Student: The target is a DUF2383 domain-containing protein from Alteromonadaceae: MSNDVKQVNKVTDVIAVLRAGADFYEESISEAEHESVKQIFAKMMFEKKAAVEALQPFAIAEQGKKETGESIAVNVRNMYTKLAGMLSFDKEHTYVSQLEEVEDKTLEVIDEALEEDQPEVCARALNEIRSTMQACHDQMKALQELTA

The starting binder is an antibody Fv, numbered sequentially along each chain: VH: DVQLQESGPSLVKPSQTLSLTCSVTGDSISLAPWSWIRKFPGNRLEYMGYVLTDDLTKYNPSLKSRISITRDTSKNQYYLDLNSVTTEDTATYYCANLRNGYWGQGTLVTVSA VL: DIVLTQSPATLSVTPGNSVSLSCRASQSVKMSLHWYQQKSHESPRLLIKYALLRESGIPSRFSGSGSGTDFTLSINSVETEDFGMYFCQQDKEETLTFGGGTKLEIK

Here is the predicted structure of the unmutated complex.
């Protein structure tokens, strides 16, 4: 067996997107009109918080500490969404549309991490989380279409 | 189905170490936080701490000098050691994965001379 | 530590009636508040996570509401199987805490 040790890489980026996404969903719950939409936002928030917890051991391996930062891109989208919602005749759809874009970004960042030659345990965790985030994405895409 | 089962002594003498095992079936313990919680007489629940990896544990500060939570992924088990027990440590002890709401049946441990 | 205060300590109800159980946090936990049921001689059972998400398999008569510091668990049309203890739990801070519980008993 080779003496090369695979390095954890880009997991801190994944955590940052998930953390920012979870906060965005949490703040969006009060902006939703329908109870069913609030339930979906809370579910998305929960799934992202759970994924962050599962990935923190790998962040410690990558950078020596837990990742507590958040994605700038997702946070800028959050701020834009608050402004756009104030100006929109359909605030709920505005939030749903922007949160669906967060799901797209989340999958993109996970896929970038999976392109790295990760340790097997890390790759397995990322793949499991990718599967969950794909389901989140599909649910938000369907919600976006339903509220259009 | 995920199941958790506590095992260990039901009686421990004061000043000894309380040692419990949680056996997990139906899922791997590798990448989730696994907790210990205890319920005192009078229905008060106290979170004791969790283990996530061999190097990542968090403990309730009230227990920090006395508690150790460890795991053995090859046996799919994790463990509680509580040092220097007193009668005030008499409680029902639960292992749990709080993220998913999985709890063991609980085991009553009595600390008595 | 974040203190969770549950009220009332005991709630007597006739089956078929509806009840609300209160949990108040000493500081904001945002949405990080969860509800458990514990019947005699059983382990706790997760009912509601993140203030309002009903856990899979939990009957629709259970619902949660609130955010920040004030939270409510509602049980519409209480059934005889619902009697027991109810606890709130927060995980906003890494030192998780539980409320003192509300006992739901038959009137």

Where do they meet?

Tutor: On a mostly helical surface. The light chain covers target Glu26, Ile29 and a stretch from Gln39 to Lys49. The heavy chain continues from target Ala50 to Ile60, and both reach target Lys66 in a loop. All structures and outcomes here are computed, so the effects are plausible but untested. Each step is compared with the reference, the best design so far.

Student: Heavy Leu31 rests on target Phe58, and light Leu53 on target Gln39, Ala42 and Lys43. What do heavy Leu31 to Ser and light Leu53 to Phe do?

Tutor: They are predicted to diminish binding sharply, leaving no reliable pose. Serine may give up nonpolar contact, or phenylalanine may crowd the helix; the pair cannot tell us which.

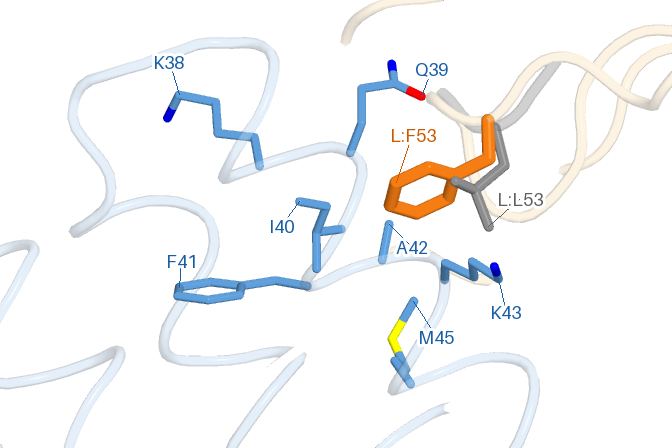
Light Leu53 to Phe near target Gln39, Ala42 and Lys43, with the old side chain gray, the new one orange and the target blue. These views use one predicted model apiece and draw its polar contacts as dashes; some don't hold up in repeat predictions, and the text doesn't count them.

Student: Heavy Leu52 and Thr53 both touch target Pro57. How about heavy Leu52 to Phe with heavy Thr53 to Val?

Tutor: Predicted binding is essentially unchanged, so the reference stays. The phenylalanine adds target Glu53 and Ala54, and the valine adds Phe58. But heavy Leu56 leaves target Ile60, and heavy Arg99 loses its hydrogen bond to the target Ala50 backbone, so gains and losses may cancel.

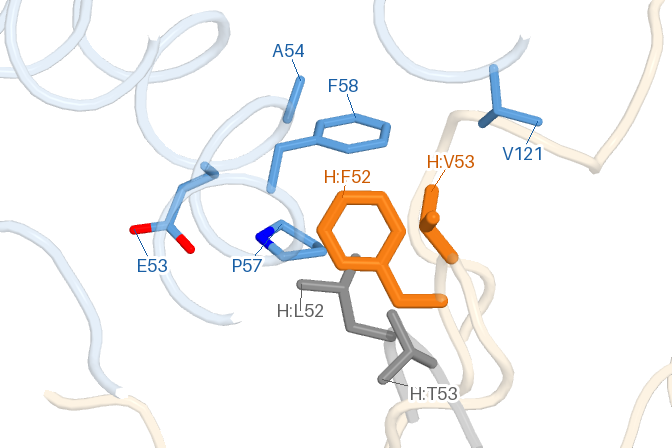
Heavy Leu52 to Phe and Thr53 to Val near target Glu53, Ala54, Pro57 and Phe58.

Student: Light Leu52 touches target Gln39 and Ala42, and its backbone hydrogen-bonds to that glutamine. What about light Leu52 to Phe, with heavy Leu31 to Gly beside target Phe58?

Tutor: That comes out far behind in the prediction, without a dependable pose. Glycine removes the side chain covering target Phe58, and the ring might disturb the backbone bond. Either could be responsible.

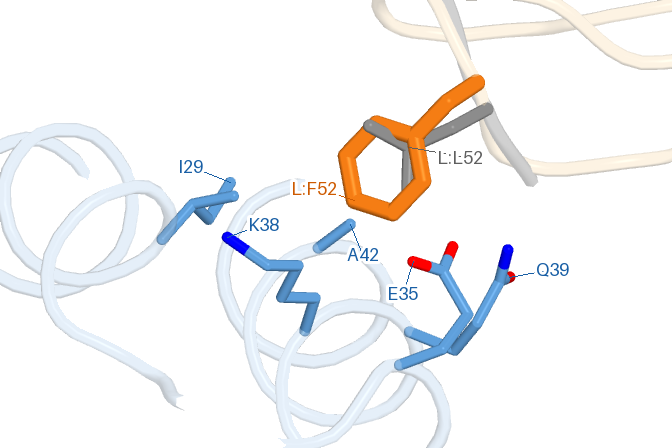
Light Leu52 to Phe near target Lys38, Gln39 and Ala42.

Student: Heavy Leu56 lies against target Ile60 and Lys66. Suppose we combine heavy Leu56 to Gly with light Leu53 to Tyr, by target Ala42 and Lys43?

Tutor: Predicted binding is greatly reduced, and the placement is uncertain. Both designs with a ring at light 53 fare poorly, but each also strips a heavy-chain leucine, so crowding remains only a suspicion.

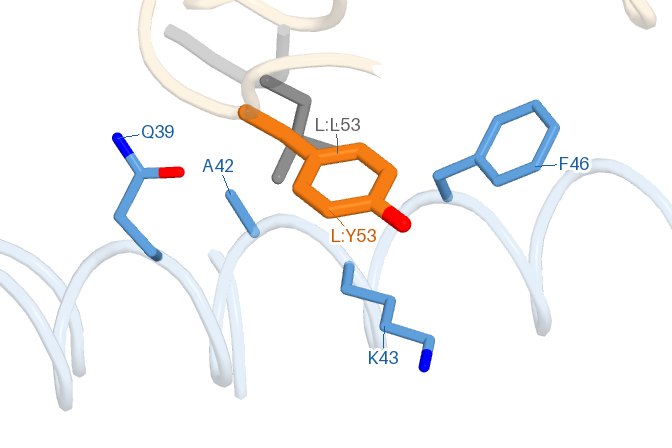
Light Leu53 to Tyr near target Gln39, Ala42, Lys43 and Phe46.

Student: And heavy Leu56 to Tyr, at that same Ile60 and Lys66 patch, with light Arg54 to Leu, where the arginine only grazes target Gln39?

Tutor: This is predicted to boost binding greatly and becomes the reference. The tyrosine keeps both partners, while the leucine makes no lasting contact. Heavy Tyr50 gains a hydrogen bond to target Lys66, and light Leu52 loses its packing on Gln39. A broad ring plausibly covers isoleucine and the lysine's carbon chain better, though the two changes share the credit.

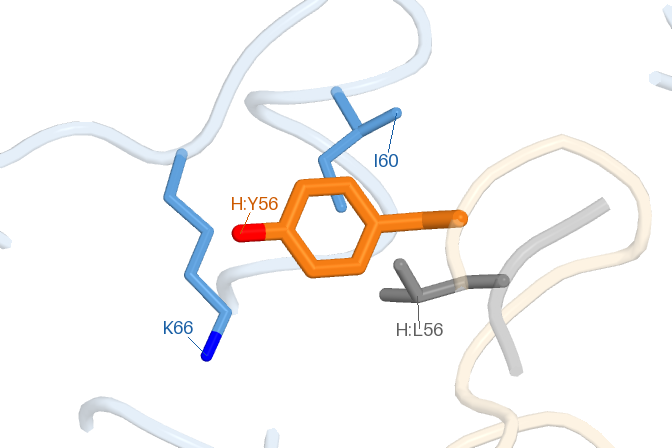
Heavy Leu56 to Tyr beside target Ile60 and Lys66.

Student: Light Met31 touches target Glu26, Ile29 and Met45, with a backbone hydrogen bond to Glu26. What does light Met31 to Tyr do?

Tutor: It comes out ahead in the prediction and is carried forward. The backbone bond and the packing on Glu26 and Ile29 persist; Met45 drops out here but returns in later models of this tyrosine. With no new partner to explain the gain, perhaps the stiffer ring simply fits better.

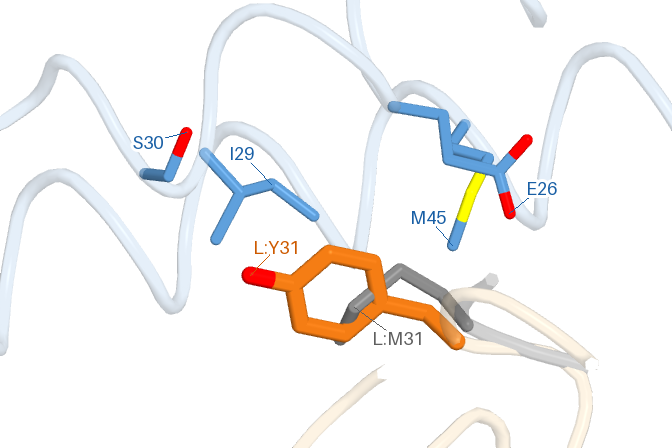
Light Met31 to Tyr among target Glu26, Ile29, Ser30 and Met45.

Student: Light Tyr50 sits on target Met45, Phe46 and Lys49. What follows from light Tyr50 to Arg, plus heavy Tyr56 to Glu by target Ile60 and Lys66?

Tutor: The pair is predicted to diminish binding heavily, and the antibody adopts a different pose. The arginine hydrogen-bonds to target Asn127 but lies near Arg130, while the glutamate approaches target Glu145. Both thus face like charges. Replacing two packing rings with charged groups probably undermines the original fit.

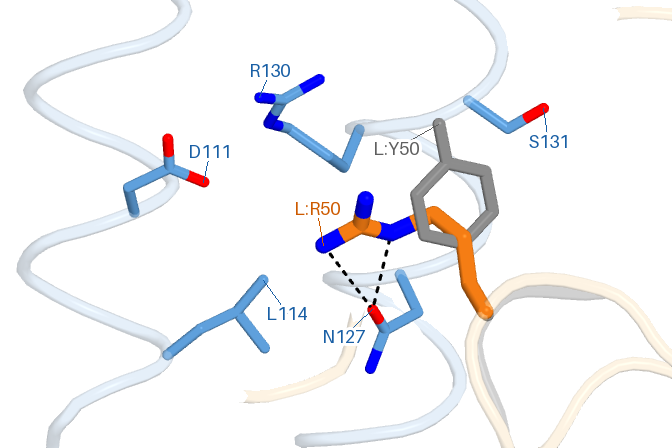
Light Tyr50 to Arg with target Asn127, Arg130 and Ser131.

Student: What about light Tyr50 to Trp on that Met45 and Phe46 patch, with light Ser32 to Arg, where the serine just brushes target Glu26?

Tutor: Predicted binding is much reduced, and no trustworthy pose emerges. Both replacements are larger, so they may overfill the space against the helices.

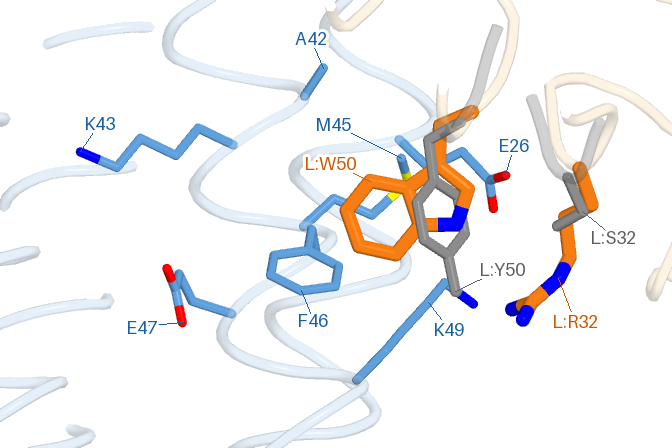
Light Tyr50 to Trp and Ser32 to Arg near target Glu26, Met45, Phe46 and Lys49.

Student: Heavy Leu31 now touches target Phe58 and Val121. How does heavy Leu31 to Ile fare with light Tyr50 to Asn, at target Met45, Phe46 and Lys49?

Tutor: Far behind in the prediction, with a shifted pose. The isoleucine meets target Glu128 instead, and the asparagine keeps Met45 and Phe46 but loses Lys49. Some contacts form elsewhere, yet heavy Tyr50 loses its bond to target Lys66, and heavy Arg99 a salt bridge to Glu53. A small polar residue may replace the ring poorly, though isoleucine's branching could also matter.

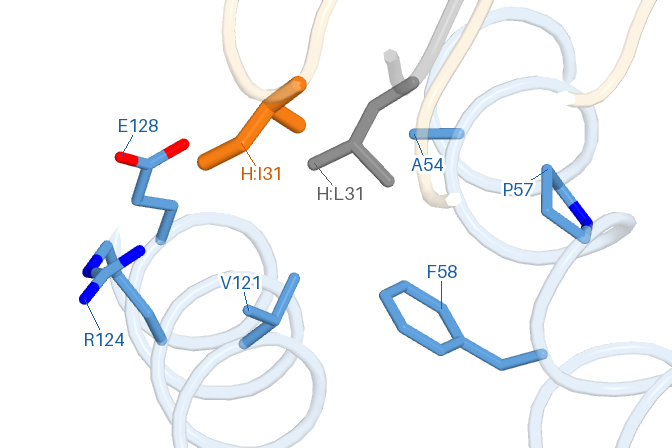
Heavy Leu31 to Ile with target Phe58, Val121 and Glu128.

Student: Neither heavy Gly101 nor light Asp91 has a consistent target contact. What happens with heavy Gly101 to Ala and light Asp91 to Ser?

Tutor: Predicted binding is improved, and this becomes the reference. Neither new residue settles against the target, and the salt bridge from heavy Arg99 to target Glu53 disappears, so contacts do not explain it. Restricting a flexible backbone or removing a charge might help the loops indirectly.

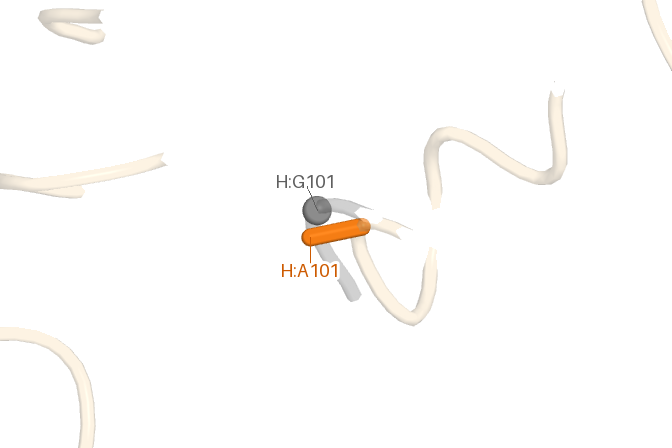
Heavy Gly101 to Ala, with no target residue close enough to draw.

Student: Light Tyr31 lies on target Glu26, Ile29 and Met45, and light Leu52 on target Ala42, its backbone bonded to Gln39. What about light Tyr31 to Phe and light Leu52 to His?

Tutor: Together they are predicted to diminish binding severely, with no convincing pose. The missing hydroxyl could matter, but so could a polar ring against Ala42. Both designs with a ring at light 52 do badly, each alongside another change.

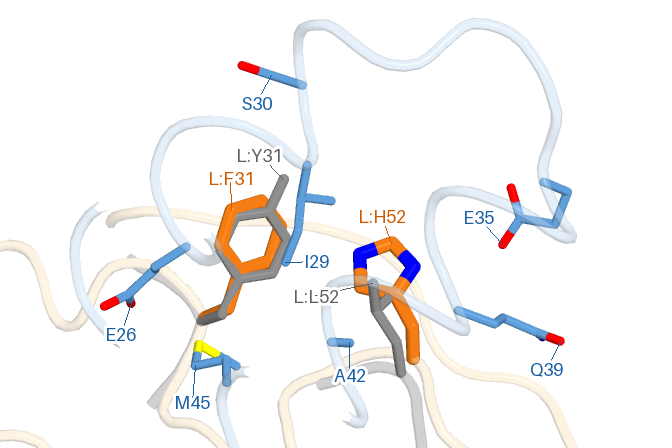
Light Tyr31 to Phe and Leu52 to His near target Glu26, Ile29, Gln39 and Ala42.

Student: Suppose heavy Tyr56 to Leu and light Tyr31 to Met restore the starting residues, at target Ile60 and Lys66 and at target Glu26, Ile29 and Met45?

Tutor: That design comes out far behind in the prediction, although both positions keep all their partners. This suggests that how fully a side chain covers a patch matters, beyond which residues it reaches.

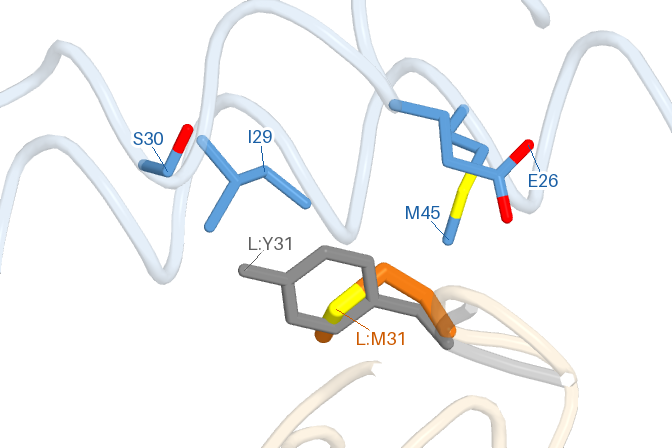
Light Tyr31 to Met near target Glu26, Ile29 and Met45.

Student: Heavy Arg99 now only skims target Ala50, Glu53 and Ala54. What does heavy Arg99 to Gln do?

Tutor: Predicted binding is about the same, and the arginine stays. Glutamine still grazes Ala50 and Glu53, so the positive charge seems to contribute little here.

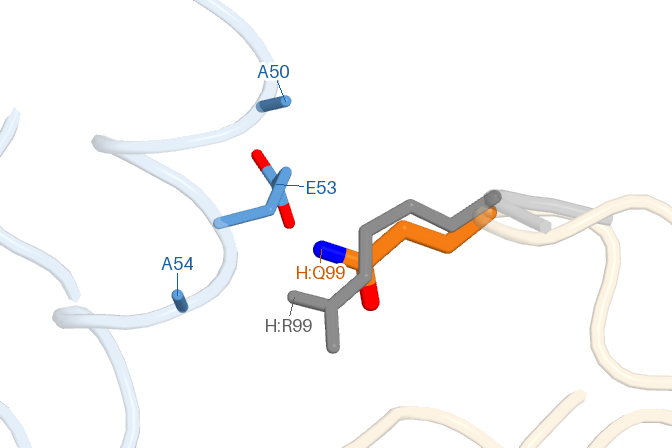
Heavy Arg99 to Gln near target Ala50, Glu53 and Ala54.

Student: Heavy Leu31 contacts target Pro57, Phe58 and Val121, while heavy Tyr56 covers target Ile60 and Lys66. How about heavy Leu31 to Met with heavy Tyr56 to Phe?

Tutor: The prediction puts it roughly level, so neither is kept. Methionine holds Pro57 and Phe58 but loses Val121, phenylalanine retains both partners, and heavy Arg99 packs against target Glu53. The ring at heavy 56 appears to matter more than its hydroxyl.

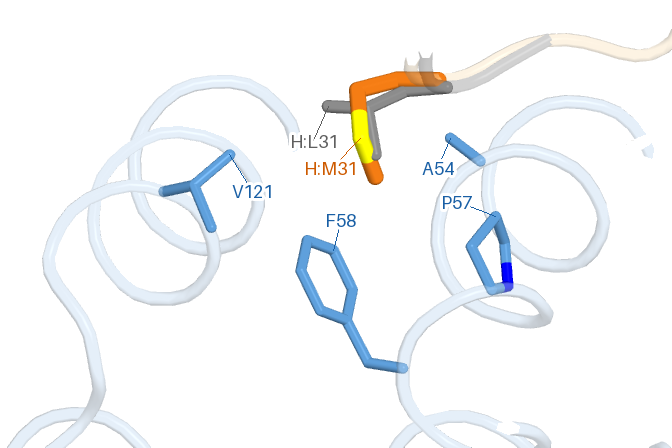
Heavy Leu31 to Met near target Pro57, Phe58 and Val121.

Student: Light Glu94 forms a salt bridge with target Lys66. What comes of light Glu94 to Arg, with light Tyr31 to His by target Glu26, Ile29 and Met45?

Tutor: Predicted binding is strongly reduced, and the pose is unresolved. Arginine would turn attraction to the lysine into repulsion, and histidine offers less nonpolar surface than tyrosine. Both may contribute.

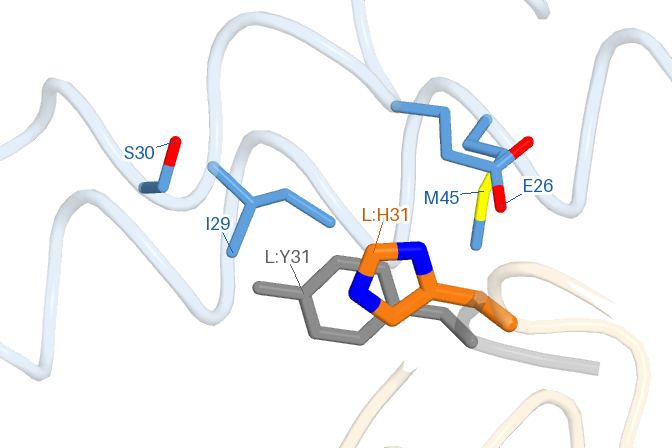
Light Tyr31 to His near target Glu26, Ile29 and Met45.

Student: And heavy Leu52 to Phe with heavy Thr53 to Trp, where both old residues touch target Pro57?

Tutor: They come out far behind in the prediction. The phenylalanine stays on Pro57, while the tryptophan reaches target Phe58, Ala61 and Val121. Heavy Leu31 loses Phe58, and heavy Tyr56 loses Lys66. Since the same phenylalanine is tolerated beside valine in an earlier reference, the bulky tryptophan probably displaces its neighbors.

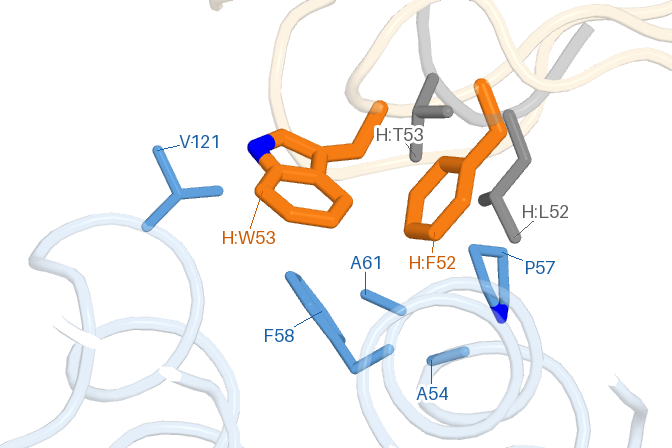
Heavy Leu52 to Phe and Thr53 to Trp near target Pro57, Phe58, Ala61 and Val121.

Student: Which design is best overall?

Tutor: The one carrying heavy Leu56 to Tyr and Gly101 to Ala, with light Met31 to Tyr, Arg54 to Leu and Asp91 to Ser. It comes out far ahead of the start in the prediction, with a confidently modelled interface: VH: DVQLQESGPSLVKPSQTLSLTCSVTGDSISLAPWSWIRKFPGNRLEYMGYVLTDDYTKYNPSLKSRISITRDTSKNQYYLDLNSVTTEDTATYYCANLRNAYWGQGTLVTVSA VL: DIVLTQSPATLSVTPGNSVSLSCRASQSVKYSLHWYQQKSHESPRLLIKYALLLESGIPSRFSGSGSGTDFTLSINSVETEDFGMYFCQQSKEETLTFGGGTKLEIK

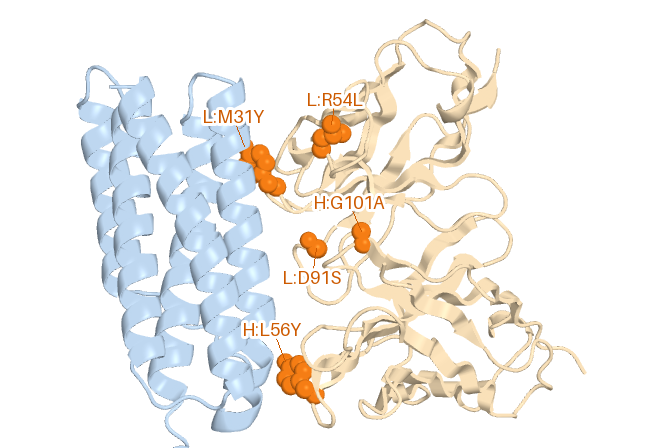
The final complex, with the target pale blue, the binder pale orange and the changed side chains as orange spheres.

Student: So what does this target want from a binder?

Tutor: The predictions favor tyrosine at light 31 over target Glu26, Ile29 and Met45, tyrosine at light 50 over target Met45, Phe46 and Lys49, and an aromatic ring at heavy 56 over target Ile60 and Lys66. That lysine also takes a hydrogen bond from heavy Tyr50 and a salt bridge from light Glu94. Leucine or methionine suits heavy 31 against target Pro57 and Phe58, and leucines suit light 52 and 53 around target Ala42.

They disfavor stripping those side chains, replacing the rings with charges, reversing the charge at light 94, and adding rings at light 52 or 53 or tryptophan at heavy 53. Most of these warnings rest on paired changes, so they apply less firmly to any single residue.